Substitutions in a minibinder against a four-helix bundle copper-binding protein

The starting design is a 79-residue minibinder that lays its first helix along the target, a four-helix bundle copper-binding protein from Flavobacteriaceae (possibly one domain of it). All structures and outcomes here are computed, and none has been tested experimentally.

Target: MNHCNWCADACLEEDNVKDMVACIRVDKACATTCNSLAEILATNYKNVQGLVDYCLKICKECGDECEKWPSDHCKKCAKACRELEDALKKFRA

Starting design: SSSEVAALEIAALTVSFGHSKSKNLADKAIKALKDVAESNSELQEIYEEYFGEEELEEEELEEKIIEAAEKFVKILENQ

Computed backbone of the complex, before any changes:
């Protein structure tokens, strides 16, 4: 599939390669987890609490990583992560 | 509630799309917005504002999906 995220692509800079690898890994984990949650929800399968809990954790981490970078793409991704965090918390409540 | 599930699905697809730039994920997000909008006239109006006329350029697609999803989630969470 895609090896690069829009946020990860924007963060490729010469002096930040190690930080970029960490960001890329978190972005990929978040993207895959969020896609999995969406696909399961679309089938109306209801036993999702464990995935919701993990999605909340990775989504918070991903939002924190995206906010480290000044690009508009990273800011938009962080905003989407924060909105998903809120939706996950409401769903759990 | 089905509204809370729909809101969660849309928010999750938006995050997934925002990180991957996948055409497949963009298509999935737009399809989900369309399906949810079919039973809600307020959401249908928003859907048509963002996606109604023409094929979208890749440059505009991220912003439009994120903005439309924000509006959808807010409305769905208030039902």
């Amino acid at each position: 599939m895609n090896h690069c995220n829009w946020c990860a692509d924007a963060c490729l800079e010469e002096d930040n390669v190690k930080d970029m690898v960490a960001c890329i890994r978190v972005d990929k984990a978040c993207a895959t987890t969020c896609n999995s949650l969406a696909e399961i929800l679309a089938t109306n399968y209801k036993n999702v609490q464990g995935l919701v809990d993990y999605c909340l954790k990775i989504c918070k981490e991903c939002g924190d990583e995206c906010e480290k970078w000044p690009s508009d793409h990273c800011k938009k991704c962080a905003k989407a992560c924060r909105e998903l965090e809120d939706a996950l918390k409401k769903f759990r409540a | 509630s089905s509204s809370e599930v729909a809101a969660l699905e849309i928010a999750a697809l938006t995050v997934s799309f925002g990180h991957s730039k996948s055409k497949n994920l963009a298509d999935k997000a737009i399809k989900a917005l369309k399906d949810v909008a079919e039973s809600n006239s307020e959401l249908q109006e928003i859907y048509e504002e963002y996606f109604g006329e023409e094929e979208l350029e890749e440059e505009e697609l991220e912003e439009k999906i994120i903005e439309a999803a924000e509006k959808f989630v807010k409305i769905l969470e208030n039902q």

Binder helix 1 runs from a hydrophobic patch around the target's L41 and F91, past C34 and L84, to C30 and A31. Helices 2 and 4 add salt bridges on either side. Substitutions always refer to the binder, and each mutant is made from and compared with the current lead, initially the starting design.

1. E63→Y. E63, on helix 4, only grazes the target's K76. The substitution is predicted to be neutral and is not kept. The tyrosine finds no steady partner, and binder S16 stops packing against the target's A31. The glutamate probably contributes little.

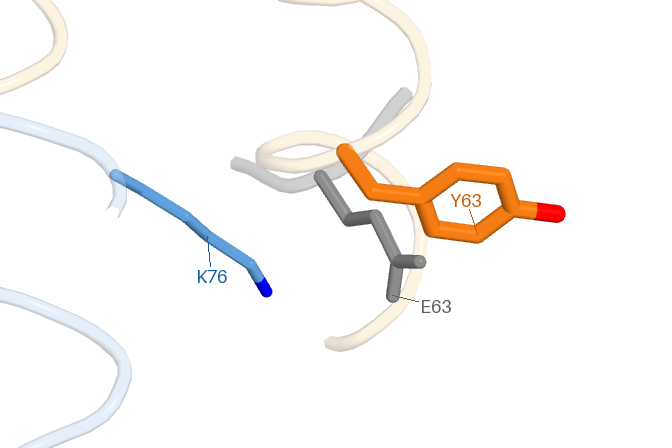
E63→Y beside target K76, with the old side chain gray, the new one orange and target residues blue. Here and below, any dashes link polar atoms that lie close in one sampled model; the text counts only contacts that most of the models share.

2. K21→I + K28→Y. Loop residue K21 rests against the target's H73, while K28, on helix 2, hydrogen-bonds to its N35 and pairs with its E39. Computed binding falls sharply, and no reliable pose emerges. Losing the charge opposite E39 may matter, but either substitution could be responsible.

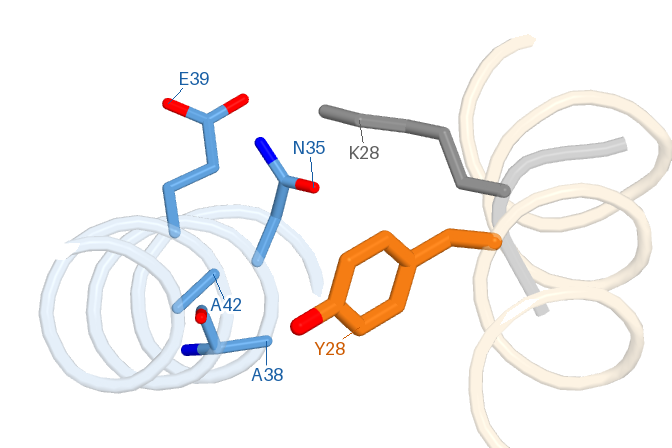
K28→Y near target N35, A38, E39 and A42, with the mutant overlaid on the lead's pose.

3. E9→D + S16→R. On helix 1, E9 lies against the target's A38, L41 and A42. S16 contacts its A31, C34 and N35, hydrogen-bonding to the A31 backbone. The mutant is expected to be a weaker binder, and its placement is uncertain. Arginine may overfill the serine's space, or aspartate, shorter and less suited to a helix, may pack poorly.

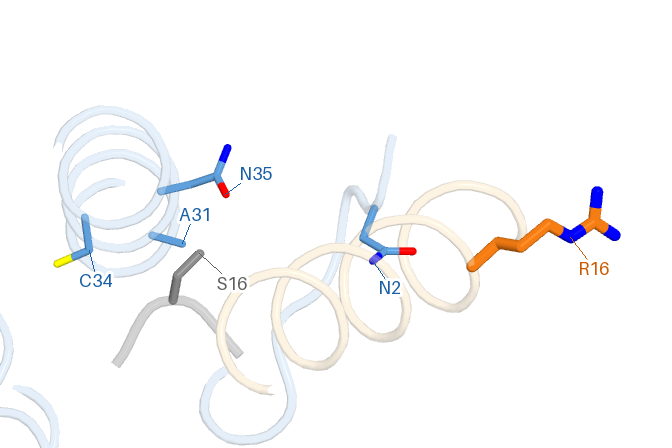
S16→R near target A31, C34 and N35, superposed on the lead's pose.

4. E63→D. The glutamate that brushes the target's K76 is shortened by one carbon. Computed binding is essentially unchanged, so the lead stays. D63 forms a salt bridge with K76, while the binder's S16 again loses its packing on target A31. An ion pair at the edge, competing with water, may be worth little.

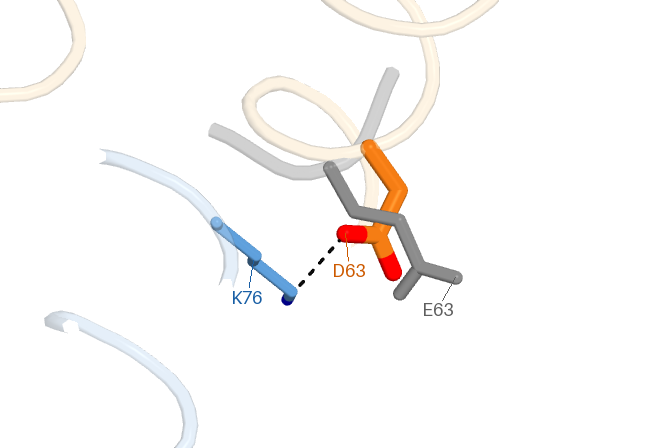
E63→D beside target K76.

5. E9→W + S20→R. E9 contacts the target's A38, L41 and A42, and S20, at the end of helix 1, skims its C4 and N5. The pair is predicted to be deleterious. The complex cannot be modelled with confidence, so crowding by either large side chain is only a possibility.

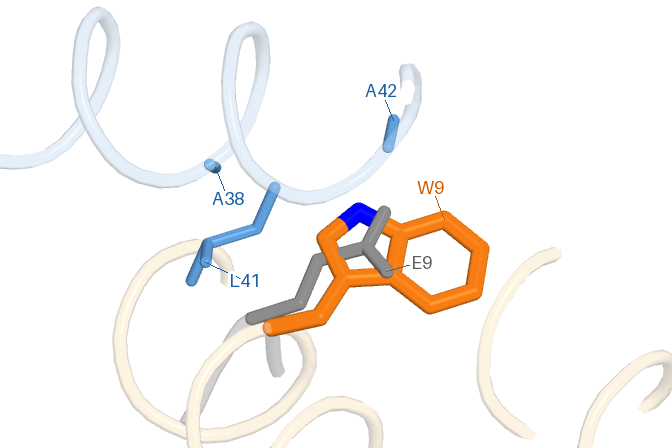
E9→W near target A38, L41 and A42.

6. V15→L. V15, on helix 1, nestles among the target's C34, A80, C81 and L84. This mutant is expected to be a much weaker binder, with no dependable pose. Leucine is also hydrophobic but reaches farther, which suggests a pocket with little spare room.

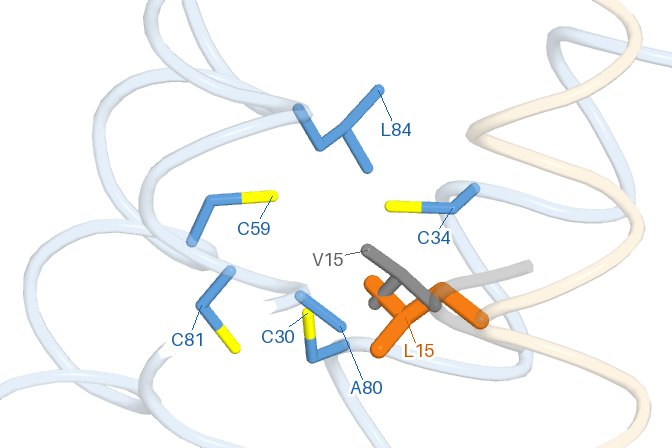
V15→L among target C30, C34, A80, C81 and L84.

7. L8→D + E58→F. L8, on helix 1, fills the patch formed by the target's L37, L41, A87, L88 and F91, whereas E58, on helix 4, has no stable contact. Computed binding drops steeply, and the binder finds no convincing position. The cost of burying a carboxylate among nonpolar residues is the likelier cause, though it is not tested alone.

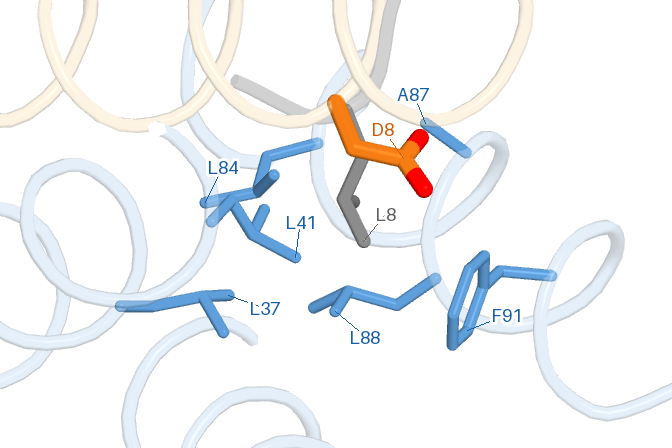
L8→D among target L37, L41, A87, L88 and F91, with the mutant laid onto the lead's pose.

8. L13→K + G18→T. On helix 1, L13 touches the target's A38, and the backbone of G18 hydrogen-bonds to its H73. Computed binding goes down, leaving the pose unresolved. Lysine may cover the alanine less well, or threonine may intrude where glycine allows a close approach.

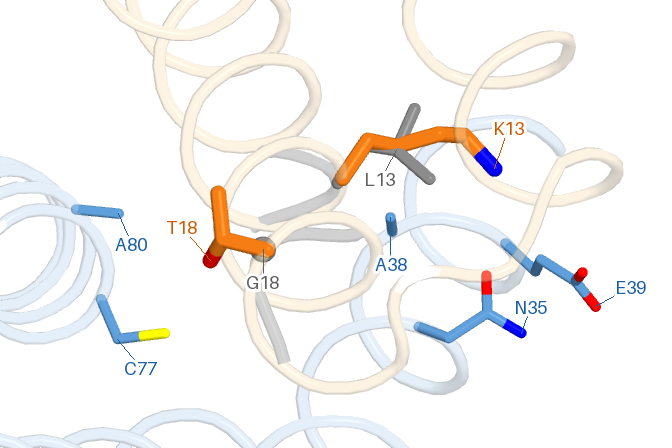
L13→K + G18→T near target N35, A38, E39, C77 and A80.

9. S20→T. S20 makes only glancing contact with the target's C4 and N5. The substitution is predicted to be beneficial, and this mutant becomes the current lead. T20 also grazes the target's A31, while binder K28 loses its hydrogen bond to target N35. The added methyl group may improve the fit, but such light contacts do not really explain the gain.

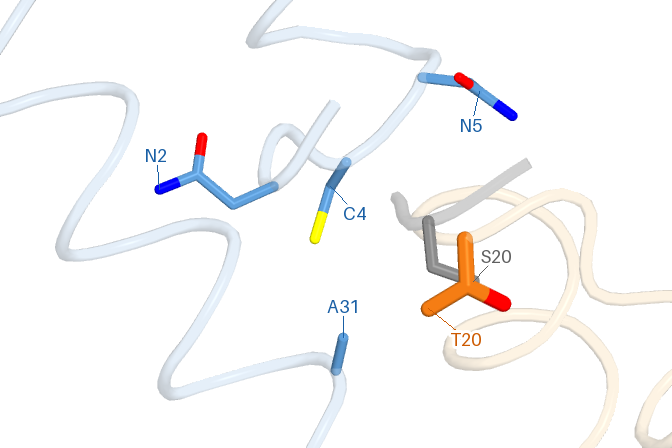
S20→T near target C4, N5 and A31.

10. L8→A + E70→L. L8 occupies the target's L41 and F91 patch. E70, on helix 4, pairs with the target's K79 and lies against its like-charged E83. The mutant is expected to be a far weaker binder and has no trustworthy pose. Alanine probably leaves the patch underfilled, although removing the salt bridge could contribute.

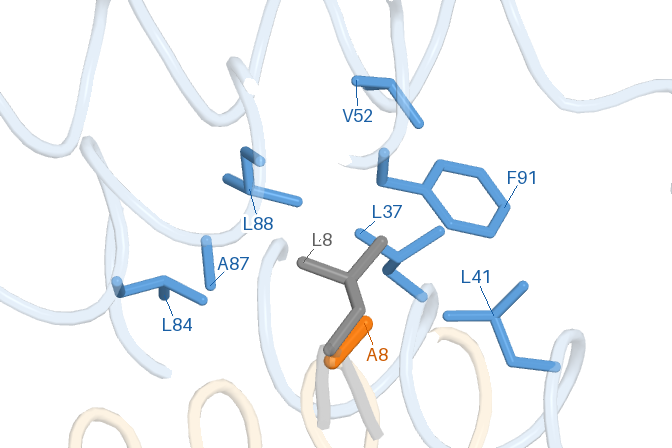
L8→A among target L37, L41, A87, L88 and F91.

11. L8→Q + L13→A. These leucines cover the target's hydrophobic patch and its A38, respectively. The combination is predicted to be strongly deleterious, and no reliable complex results. A polar amide in the patch and a smaller side chain over A38 could each weaken nonpolar packing.

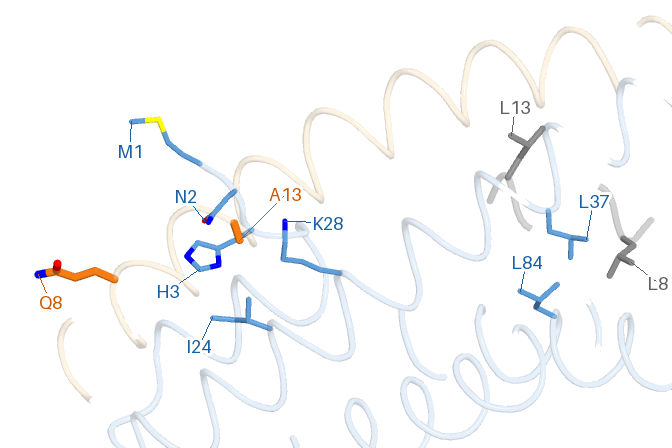
L8→Q + L13→A overlaid on the lead's pose, with target residues including M1, I24, L37 and L84.

12. V5→R + H19→I. In the current lead, V5, early in helix 1, only brushes the target's L41 and F91. H19 lies against the target's D27, C30, A31, C62 and C77 and shares a backbone hydrogen bond with its N5. Computed binding goes up greatly, and both substitutions are carried forward. R5 packs against L41 and hydrogen-bonds to the backbone of the target's I40, L41, T43 and Y45. I19 keeps the histidine's contacts except N5 and C77. Arginine plausibly caps the carbonyls exposed where a target helix ends, and isoleucine may suit a mostly nonpolar site, but their shares cannot be separated.

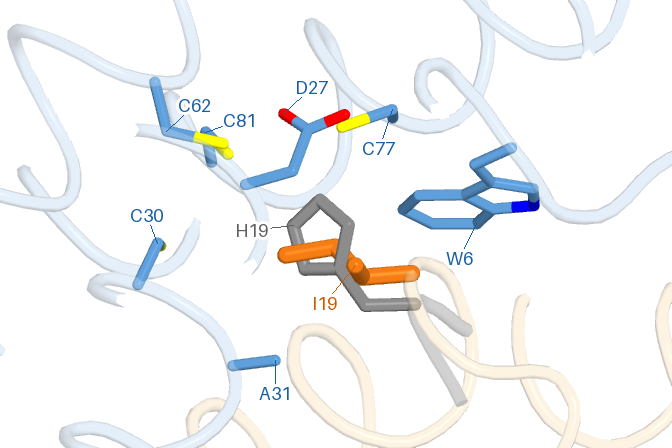
H19→I among target D27, C30, A31, C62 and C77.

13. E4→T + L8→V. E4, on helix 1, just reaches the target's F91, and L8 now contacts its L41, A87, L88 and F91. The mutant is expected to be a stronger binder and takes over as the current lead. V8 keeps all those partners, and both T4 and R5 settle against F91. Binder L25 and E77 gain contacts with target N35 and A87, respectively, while R5 loses its bond to target I40 and E9 leaves target L41. The smaller side chains may together let the helix seat more closely.

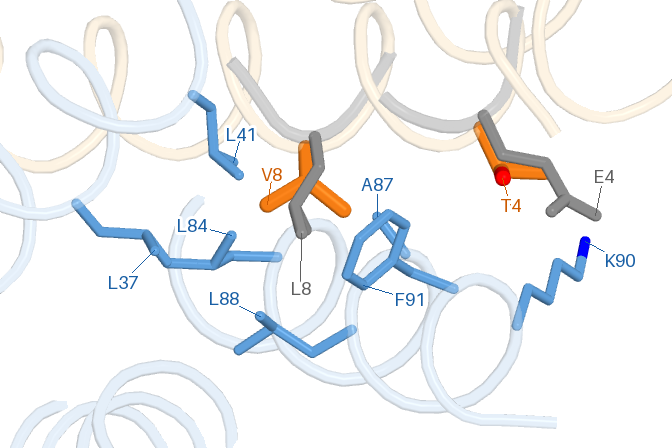
E4→T + L8→V near target L41, A87, L88 and F91.

14. A12→N + E70→R. A12, on helix 1, fits against the target's C34 and L84, and E70 pairs with its K79. Computed binding goes down sharply. The binder shifts, leaving N12 grazing the target's M1 and R70 without a steady partner, and binder S16 no longer packs against target A31. Asparagine may be too large and polar for the alanine's place, and arginine may repel K79.

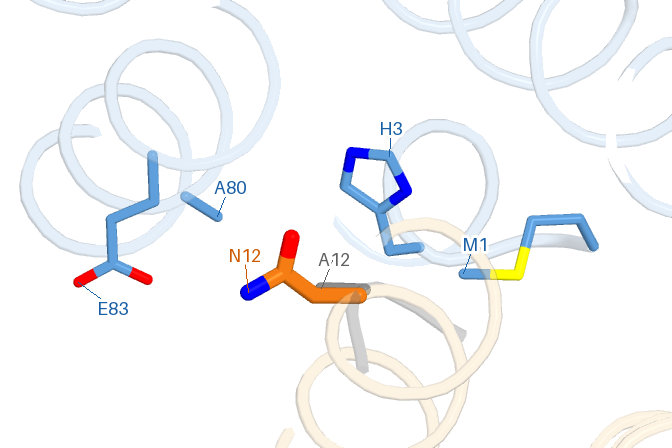
A12→N with target M1, H3, A80 and E83, the lead being laid onto the mutant's pose.

15. V15→S. V15 fills the pocket between the target's C34, A80, C81 and L84. The substitution is predicted to be highly deleterious. S15 hydrogen-bonds to the A80 backbone but retains packing only with L84. Taken with the leucine mutant, this suggests that the pocket needs both the size and the nonpolar character of valine.

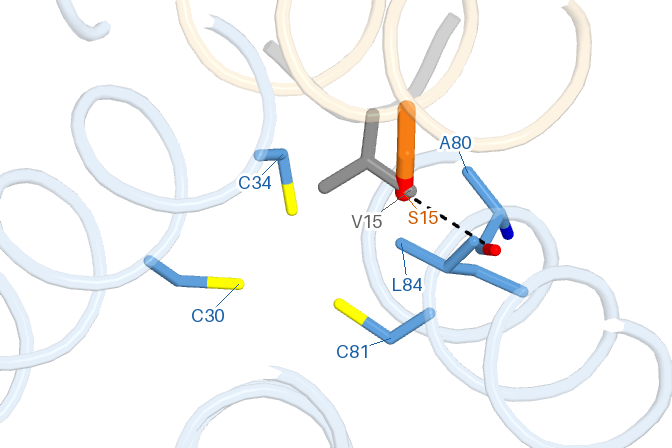
V15→S among target C34, A80, C81 and L84.

16. T14→K. T14, on helix 1, has no lasting contact with the target. The mutant is expected to be a much weaker binder. Yet K14 packs against the target's A80 and forms a salt bridge with its E83, and the only contact lost is that of binder L25 with target N35. These changes do not account for so large a drop.

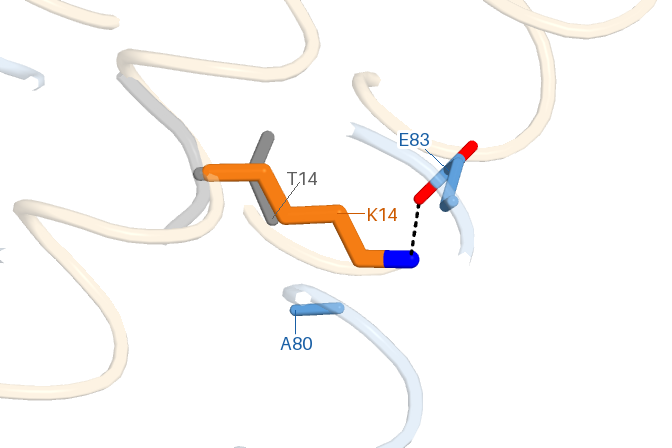
T14→K beside target A80 and E83.

17. I19→V + E77→F. I19 now contacts the target's D27, C30 and A31. E77, on helix 4, touches its A87 and forms a salt bridge with its K90. The pair is predicted to be neutral and is not adopted. V19 trades target C30 for W6, and F77 lies against A87 and K90 without the ion pair. Hydrogen bonds elsewhere also rearrange. Both positions may be tolerant, or their effects may cancel.

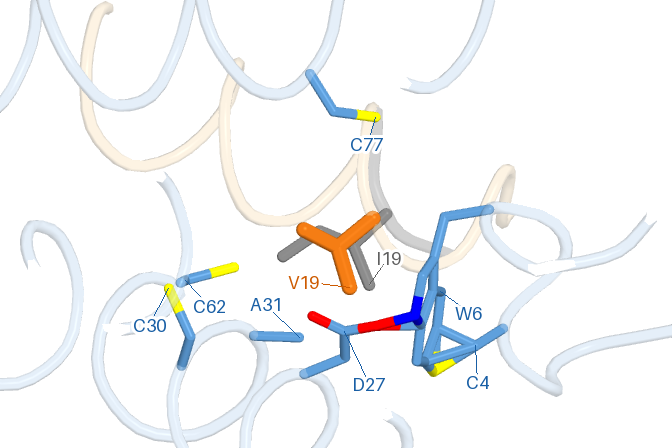
I19→V near target W6, D27, C30 and A31.

18. V8→I + E9→M. V8 contacts the target's L41, A87, L88 and F91, and E9 its A38 and A42. Computed binding falls a long way. I8 keeps the same partners and M9 adds L41, while binder R5 loses its packing on target F91. The contacts offer little explanation, though the two substitutions together may disturb the seating of the helix.

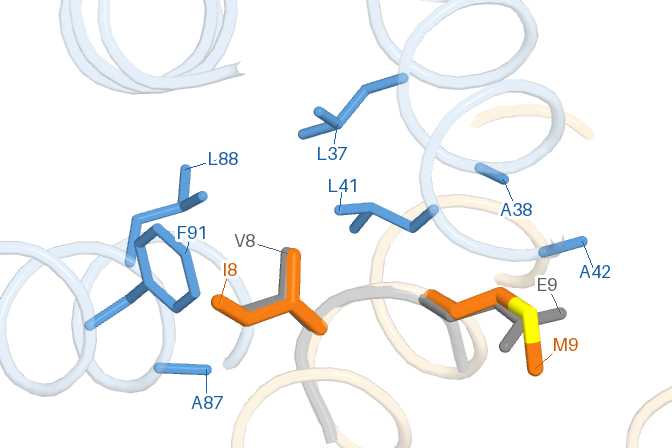
V8→I + E9→M near target A38, L41, A42, A87, L88 and F91.

The best design is mutant 13, which carries E4→T + V5→R + L8→V + H19→I + S20→T. It has a confidently modelled interface and is expected to be a much stronger binder than the starting design.

Final design: SSSTRAAVEIAALTVSFGITKSKNLADKAIKALKDVAESNSELQEIYEEYFGEEELEEEELEEKIIEAAEKFVKILENQ

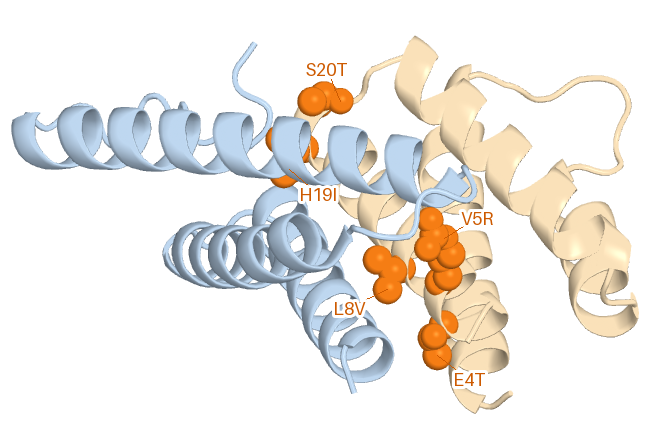
The final complex, with the target pale blue, the binder pale orange and side chains that differ from the start as orange spheres.

For this target, the predictions favor a binder whose first helix presents compact, closely fitted nonpolar side chains. Position 15 is the clearest case, preferring valine to leucine or serine in the target's C34, A80, C81 and L84 pocket. The other preferences come mostly from paired substitutions and are less certain: valine or leucine at 8 against the target's L41 and F91, alanine at 12 against its C34 and L84, and isoleucine or valine at 19 near its A31. At the ends of the helix, the predictions favor arginine at 5 to engage the target backbone around T43, and threonine at 4 and 20.

They argue against polar or very small residues at 8, asparagine at 12 and lysine at 14. Binder E9, L13, S16, G18, K21, K28 and E70 are best retained, since every pair that replaces one lowers computed binding, while position 63 appears indifferent. An added salt bridge or hydrogen bond does not by itself ensure a predicted gain, and the fit of helix 1 seems to matter more.